The target was a DUF1801 domain-containing protein from an unclassified Mucilaginibacter.

Target sequence: MEVNEYIQTLPEERQAAVLALHSLILSNDHSVKAKLSPMMGKIMIRYDQGETFKYALAGENKQLTLHCMPIYCNTRLKDKYLALLTGVKVQKGCINFVGKGPLPFEVLADLIAGCAAVDMPSIAARQKEHRQ

Starting minibinder sequence: MFFNERILVDFAEDMIEQIKENPEEYNEERALNSLKEMFRFLVAVSDDPREKKRLYEQYERYKRELKELFEEIKRRKEAQ

In silico complex, binder last:
């Protein structure tokens, strides 16, 4: 199943928001490729940098969820952007949009652009810099 | 707690909370596979044997917790 076909399976009220967030992720992080894949226990739109999980987007009956691996890895990034996301339910690296109100697309675009600077493979490279 | 150990713990705790809030949307096999994938990644990027040992201990802990969570979900369904 393709990503656009998956979006069409969602409740009608979710489809525009999921499509907009999908486009926002691809526009603000050029390092990722999207596919449908299992993540966190269900099928989602998964965004990988190379072979490494970086984001996932799920439309659910009660909420829309954005999963950001860079937020788990980078406390400064987390603290900066999660404070700007008012009116949403934030976990440690998951952002849950519970209502039907407009999404904070400007803040989310800045968040994804900030996440794009996190090189997921560099976590290993950072540790390897001490090998001399 | 080691750096990559904390990432595994935070990822697993977020997943458990998501499952508890919407249990009908989640699948046990997929949850266990996602935990395993994250564990394998974090072990591969770690260069500290002590961190790798802690990662394995946390992986086994959360594997057990996920199995118990899905058993409880099944029992609640059967009681309804």
């Amino acid at each position: 199943m393709e990503v656009n076909e998956y979006i069409q399976t969602l409740p009608e009220e979710r489809q525009a928001a999921v499509l907009a967030l999908h486009s926002l992720i691809l526009s603000n992080d050029h390092s990722v490729k999207a596919k449908l894949s299992p993540m966190m226990g269900k099928i989602m739109i998964r965004y990988d940098q190379g072979e490494t999980f970086k984001y996932a987007l799920a439309g659910e009956n009660k909420q829309l969820t954005l999963h950001c691996m860079p937020i788990y890895c980078n406390t400064r990034l987390k603290d900066k952007y999660l404070a700007l996301l008012t009116g949403v339910k934030v976990q440690k690296g998951c952002i849950n949009f519970v209502g039907k109100g407009p999404l904070p697309f400007e803040v989310l675009a800045d968040l994804i652009a900030g996440c794009a600077a996190v090189d997921m493979p560099s976590i290993a490279a950072r540790q390897k810099e001490h090998r001399q | 707690m080691f750096f990559n150990e904390r990432i595994l713990v935070d990822f697993a705790e977020d997943m458990i909370e998501q499952i508890k809030e919407n249990p009908e949307e989640y699948n046990e096999e997929r949850a266990l596979n996602s935990l395993k994938e994250m564990f394998r990644f974090l072990v591969a990027v770690s260069d500290d044997p002590r961190e790798k040992k802690r990662l394995y201990e946390q992986y086994e802990r959360y594997k057990r917790e996920l199995k118990e969570l899905f058993e409880e979900i099944k029992r609640r369904k059967e009681a309804q």

All structures and binding outcomes here are computed predictions, not experimental measurements.

## Candidate 1

With Y26R, N27D and R30A, predicted binding improved over the starting design, and this candidate became the incumbent. In the binder loop after helix 1, Tyr26 had hydrogen-bonded to target Glu60. Arg26 formed a salt bridge there, plausibly a better match for that charge, and hydrogen-bonded to the target's Met40 backbone. Asp27 preserved a backbone hydrogen bond with target Gly41, while Ala30, in helix 2, still touched Gly41 but gave up Ile43.

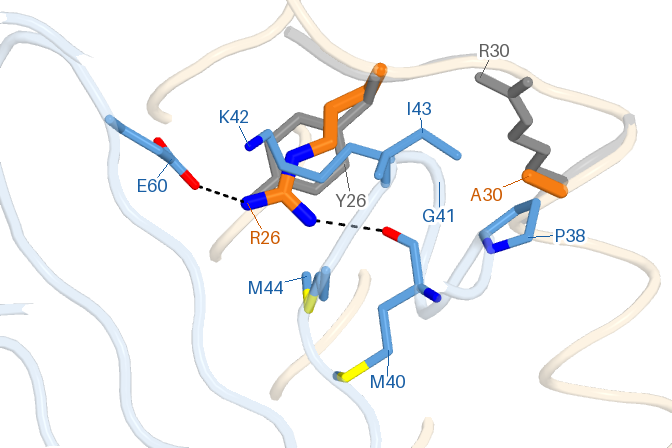
Y26R and R30A near Met40, Gly41 and Glu60, with old side chains gray, new ones orange and target residues blue. Dashes in these pictures mark polar contacts in a single prediction; the description keeps to bonds found in a majority of the models.

## Candidate 2

Q18H, N22Q, E25G and V45I together had essentially no predicted effect, and the incumbent stayed. His18, in helix 1, kept a hydrogen bond to target Gln91 and exchanged the one to Asn96 for contact with Thr65 and His67. In the loop, Gln22 reached target Glu60 and Lys62, while Gly25 lost a salt bridge to Lys42 but removed a negative charge near Glu60. Ile45, in helix 2, met target Ala124 instead of Ile123. Gains and losses may have cancelled.

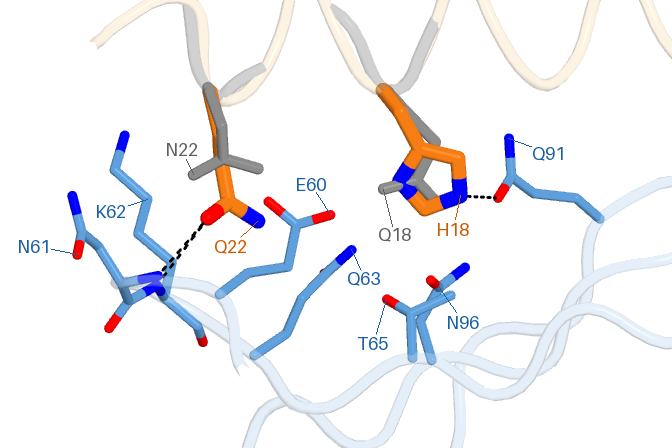
Q18H and N22Q near target Glu60, Lys62, Thr65 and Gln91.

## Candidate 3

For Q18N and R26Y, predicted binding was steady, and neither change was kept. The shorter Asn18 retained the hydrogen bond to target Gln91 but not to Asn96. Tyr26 returned to hydrogen bonding with target Glu60, suggesting that a salt bridge there was not essential.

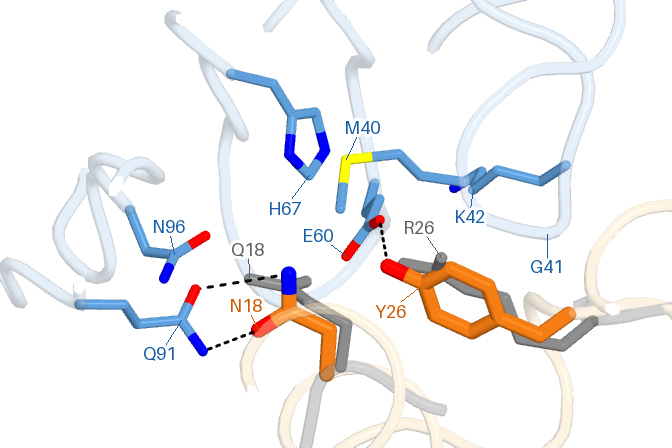
R26Y and Q18N near target Met40, Glu60, Gln91 and Asn96.

## Candidate 4

Provided E13D and Q18N were present, the binder's modelled hold tightened, making this the new incumbent. In helix 1, Glu13 had only grazed target Lys92, whereas Asp13 formed a salt bridge with it, as did binder Asp10. Asn18 again bonded to target Gln91. The acidic pair around Lys92 was a plausible source of the gain, though neither change was tested alone.

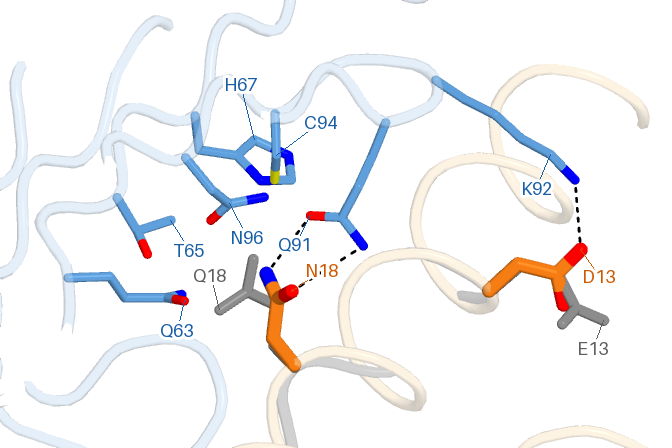
Q18N and E13D near target Gln91, Lys92 and Asn96.

## Candidate 5

With I7L, D14L, E21H and E25R, predicted binding suffered badly, and the candidate was dropped. No reliable bound structure emerged. In the incumbent's helix 1, Asp14 hydrogen-bonded to target Tyr72 and the backbone from Lys92 to Cys94, which a leucine side chain cannot do. The changes also altered Ile7, beside target Tyr72 and Cys73, removed the acid that paired with target Lys89, and reversed a charge in the binder loop.

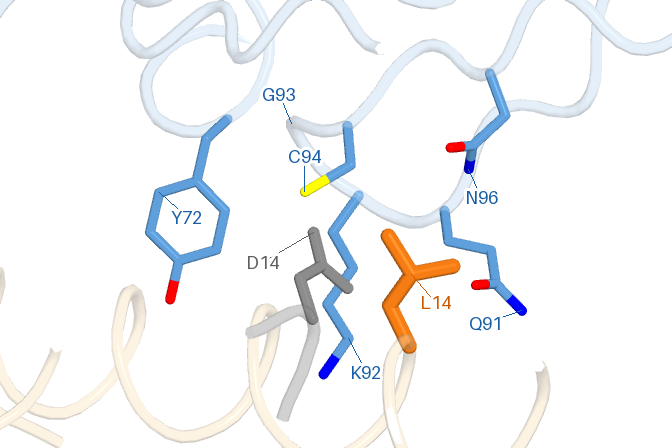
D14L beside target Tyr72, Lys92, Gly93 and Cys94.

## Candidate 6

E21Y, E25L, R26L and S34F were predicted to be strongly unfavorable, and the incumbent stood. Tyr21 lost the salt bridge to target Lys89, and Leu26 the one to Glu60, which Leu25 now touched. In helix 2, Phe34 could not reproduce serine's hydrogen bond to the target's Met40 backbone. The binder shifted, suggesting that these polar contacts had helped position it.

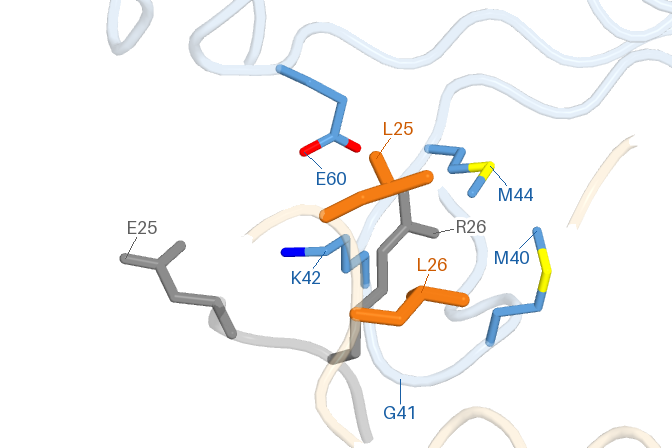
R26L and E25L near target Met40, Lys42 and Glu60.

## Candidate 7

For N4L, M38Q, V45L and R50E, predicted binding was higher, and this became the incumbent. Asn4 in helix 1 and Val45 in helix 2 had made only marginal contact, but both leucines rested against target Ile123, a suitably nonpolar partner. Gln38, in helix 2, largely withdrew from target Phe53 and Met69. Position 50, in helix 3, stayed clear of the target, while binder Asp47 gained a salt bridge to target Lys128. Better burial of Ile123 may have contributed.

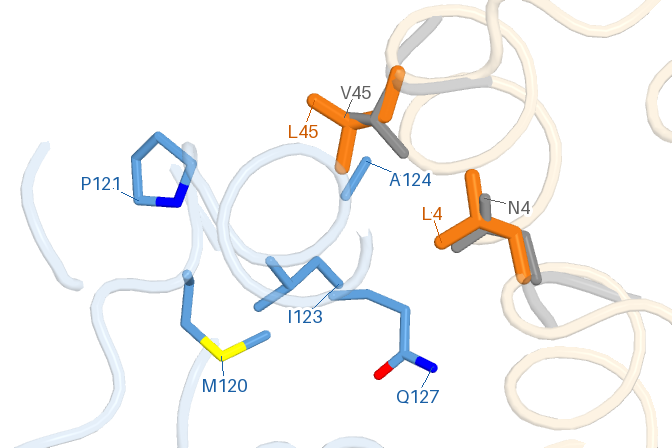
V45L and N4L near target Ile123, Ala124 and Gln127.

## Candidate 8

Once I7Y, D10E and N18T were present, the modelled hold loosened sharply, so they were discarded. The binder could not be placed reliably. Tyrosine may have crowded the space Ile7 filled against target Tyr72 and Cys73. The longer Glu10 and branched Thr18 might also have disturbed bonds to target Lys92 and Gln91, respectively.

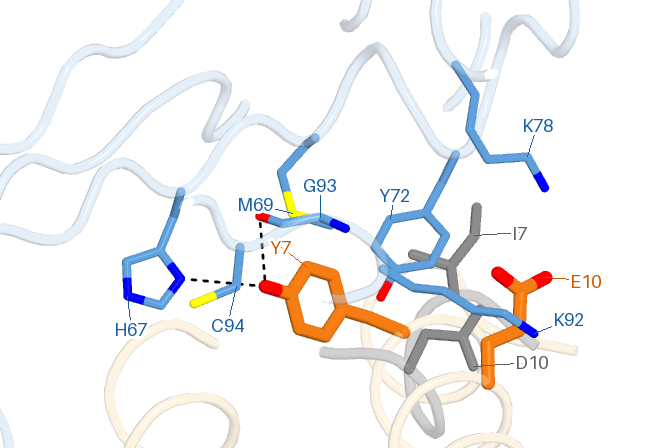
I7Y and D10E near target Met69, Tyr72 and Lys92.

## Candidate 9

With D14V, E25D and E37L, predicted binding suffered greatly, and the incumbent remained. Val14 still touched target Gln91 and Lys92 but made none of aspartate's hydrogen bonds. Leu37, in helix 2, traded a salt bridge with target Arg46 for contact with Pro38, and Asp25 lay near the like-charged target Glu60. The binder slid, consistent with losing polar anchors.

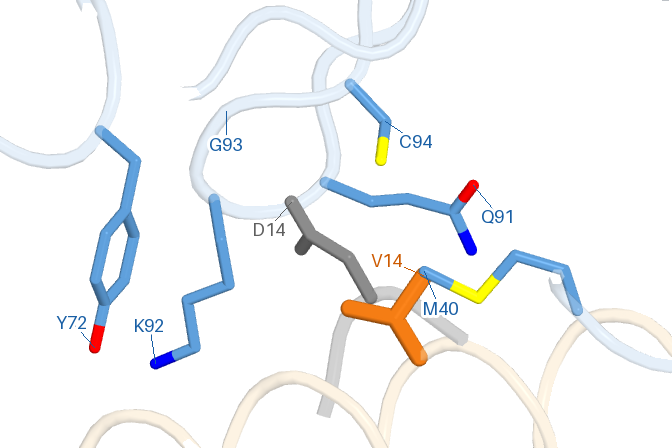
D14V near target Met40, Tyr72, Gln91 and Lys92.

## Candidate 10

E17Q, D27Y, E37I and D47S proved highly unfavorable in the prediction and were dropped. No trustworthy complex was obtained. The changes removed the acids that had paired with target Lys89, Arg46 and Lys128, probably a substantial electrostatic cost. Tyr27 also added bulk where the binder loop met target Gly41.

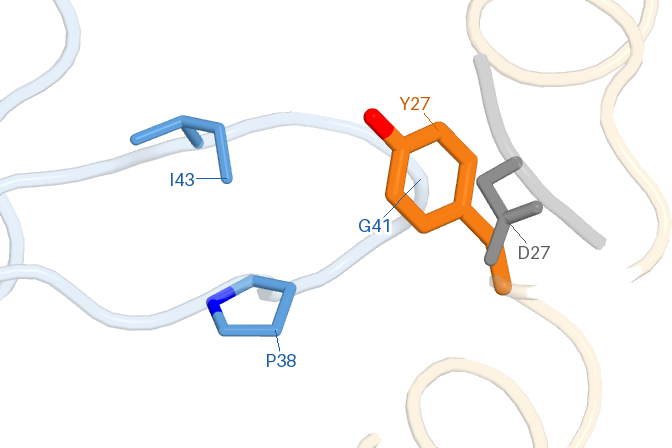
D27Y near target Pro38, Gly41 and Ile43.

## Candidate 11

For D10F, F11H, D14E and E24Q, predicted binding was far lower, and the incumbent stayed. The binder docked differently: Phe10 left target Tyr72 and Lys92 for Met39, Met44 and Phe53, and Glu14 paired with target Lys35 and Arg46. His11 lost the nonpolar contacts Phe11 had made with target Met40, Met69 and Tyr72, while Gln24, in the loop, made no lasting contact. The new interactions apparently could not replace helix 1's original fit.

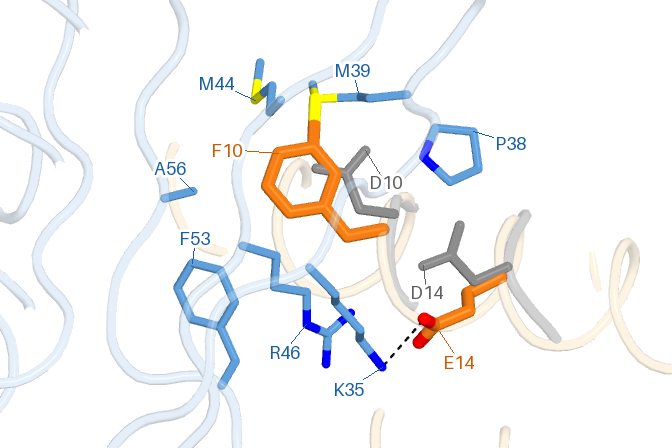
D14E and D10F near target Lys35, Met39, Arg46 and Phe53, with the old binder laid onto the new pose.

## Candidate 12

With M15S and D27E present, the modelled hold loosened greatly, and neither was kept. Ser15, in helix 1, still touched target Met40, and Glu27 retained the backbone bond to target Gly41, so local contacts explained little. Elsewhere, salt bridges from binder Glu17 to target Lys89 and binder Glu37 to target Arg46 disappeared, perhaps reflecting a subtly altered binder shape.

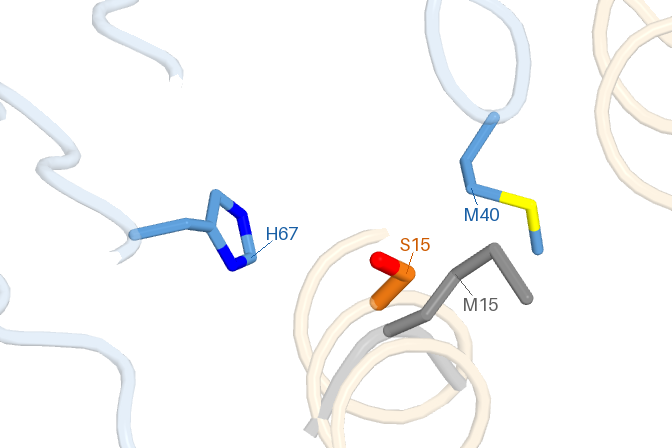
M15S beside target Met40 and His67.

## Candidate 13

With F11L and R26E, predicted binding suffered severely, and the incumbent stood. The binder adopted another orientation, in which Leu11 touched target Met40 and Gly93 but neither Met69 nor Tyr72. Glu26 made no lasting contact. The smaller side chain at 11 may have underfilled its site, and an acid at 26 would be expected to repel target Glu60.

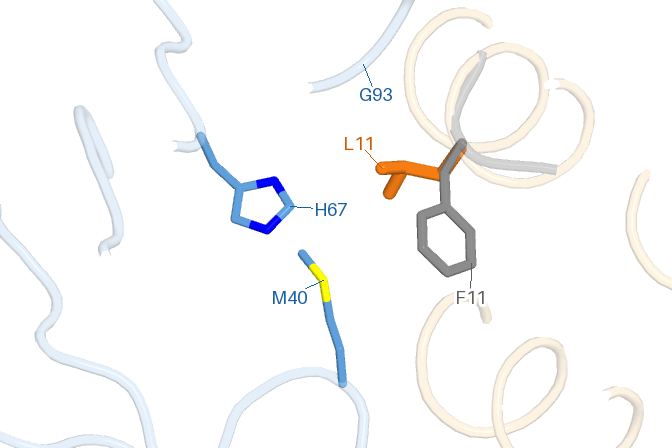
F11L near target Met40, His67 and Gly93, with the old binder laid onto the new pose.

## Candidate 14

D14V, R26Q, L42M and L45V were predicted to be very unfavorable and were discarded. The binder's placement was uncertain. Valine again removed Asp14's hydrogen-bonding group, and Gln26 lacked the charge to pair with target Glu60. In helix 2, the changes shortened Leu45, which had covered target Ile123, and replaced the more peripheral Leu42.

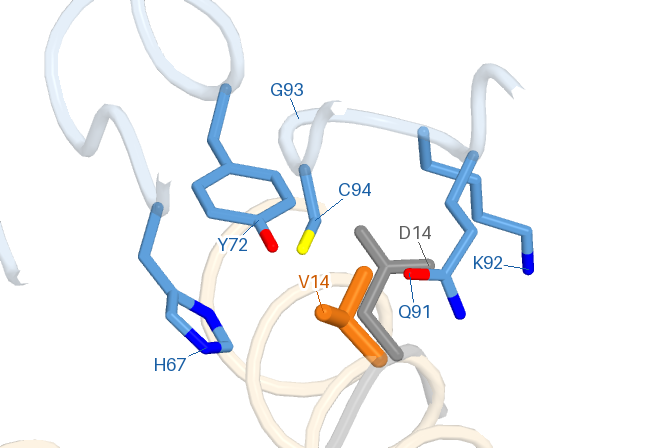
D14V near target Tyr72, Gln91 and Lys92, with the variant laid onto the earlier design's pose.

## Candidate 15

For D13E, N18K and R26Y, predicted binding was much lower, and the incumbent remained. No dependable structure was available to explain it. Glu13 and Tyr26 had been tolerated together in candidate 3, which cast suspicion on Lys18. Its positive charge may have been unwelcome beside target Gln91, in a region flanked by target lysines.

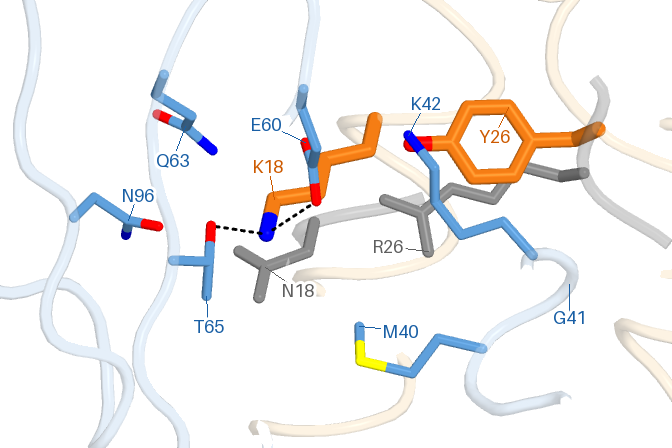
R26Y and N18K near target Lys42, Glu60, Thr65 and Asn96.

## Candidate 16

Once F11Q, D27Y and A30R were present, the modelled hold weakened drastically, so they were dropped. No convincing bound arrangement appeared. Polar glutamine was probably a poor substitute for Phe11 among target Met40, Met69 and Tyr72. Arg30 had been accommodated in the starting design, but Tyr27 may have disturbed the loop beside target Gly41.

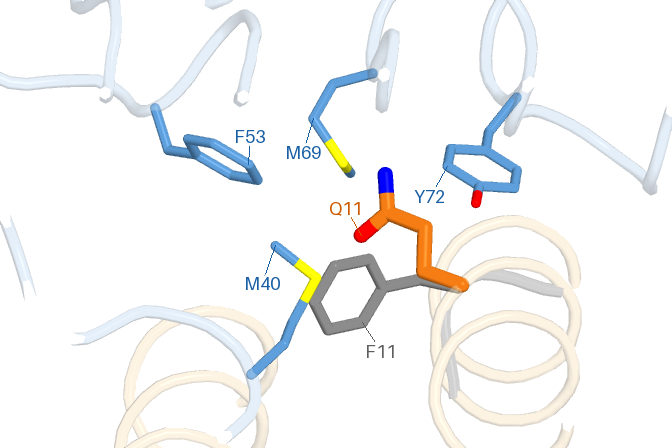
F11Q near target Met40, Met69 and Tyr72, with the variant laid onto the earlier design's pose.

## Candidate 17

With D14F, N18Y, E25D and Q38I, predicted binding suffered heavily, and the incumbent stayed. The complex could not be modelled with confidence. Phe14 put a bulky ring where aspartate had bonded to the target backbone, a likely mismatch. Tyr18 enlarged the residue facing target Gln91, while positions 25 and 38 had contributed little direct contact.

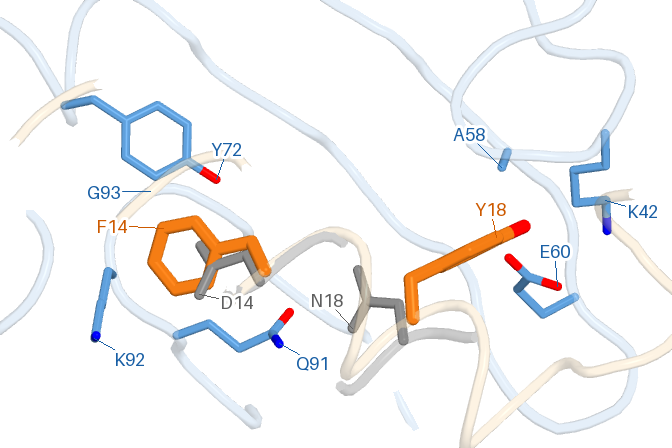
D14F and N18Y near target Lys42, Tyr72 and Gln91, with the variant laid onto the earlier design's pose.

## Candidate 18

D10L, N18W, I19V and E24L had little predicted effect and were not adopted. Leu10 stayed against target Tyr72 and Lys92 without the salt bridge. Trp18 gave up target Gln91 but spread across Met40, Lys42, Met44, Ala58 and His67 and hydrogen-bonded to Thr65, possibly offsetting the lost polar contacts. Binder positions 19 and 24 remained peripheral.

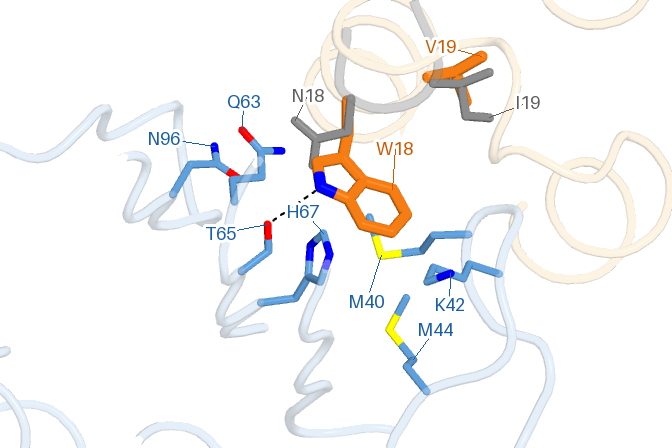
N18W and I19V near target Met40, Met44, Thr65 and His67.

## Candidate 19

For D27A and Q38L, predicted binding was far lower, and the incumbent stood. Ala27 kept the backbone bond to target Gly41, and Leu38 made no lasting contact. Yet the binder shifted, separating its Phe11 from target Met40 and its Glu17 from target Lys89. The changed residues' contacts did not explain this, though Asp27 may have stabilized the turn into helix 2.

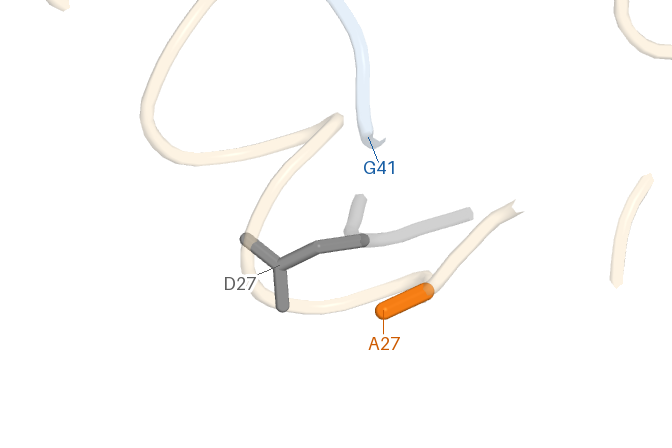
D27A beside target Gly41.

## What the predictions favor

Candidate 7 was the best overall, with a confidently modelled interface and far better predicted binding than the start. It carried N4L, E13D, Q18N, Y26R, N27D, R30A, M38Q, V45L and R50E.

Final sequence: MFFLERILVDFADDMIENIKENPEERDEEAALNSLKEQFRFLVALSDDPEEKKRLYEQYERYKRELKELFEEIKRRKEAQ

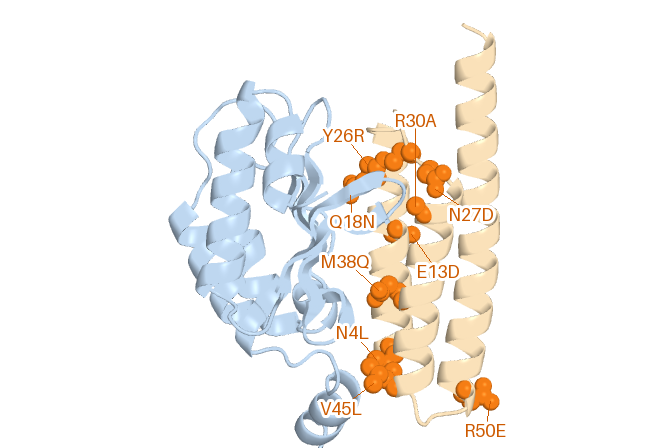
The final complex, with the target pale blue, the binder pale orange and side chains differing from the start as orange spheres.

Because changes always came in groups, individual preferences remain inferences. The predictions favor a binder anchored by helix 1, with Asp14 bonding to target Tyr72 and the Lys92 to Cys94 backbone, and Phe11 against target Met40, Met69 and Tyr72. Every candidate replacing either fared far worse. Nonpolar Ile7 and Met15 flank these anchors, and leucines at 4 and 45 cover target Ile123.

Around this core, the predictions favor binder acids facing target bases: Asp10 and Asp13 at Lys92, Glu17 and Glu21 at Lys89, Glu37 at Arg46, and Asp47 at Lys128. Binder position 26 suits arginine or tyrosine, which can bond to target Glu60, and Ser34 supplies a hydrogen bond to the target's Met40 backbone. Position 27 was tolerated only as aspartate or asparagine, whereas 18 accepted asparagine, glutamine, histidine or tryptophan, and 10 accepted leucine alongside Trp18.

The predictions argue against lysine at 18, an acid at 26, removing several salt bridges at once, and substituting either anchor, even with a similar side chain.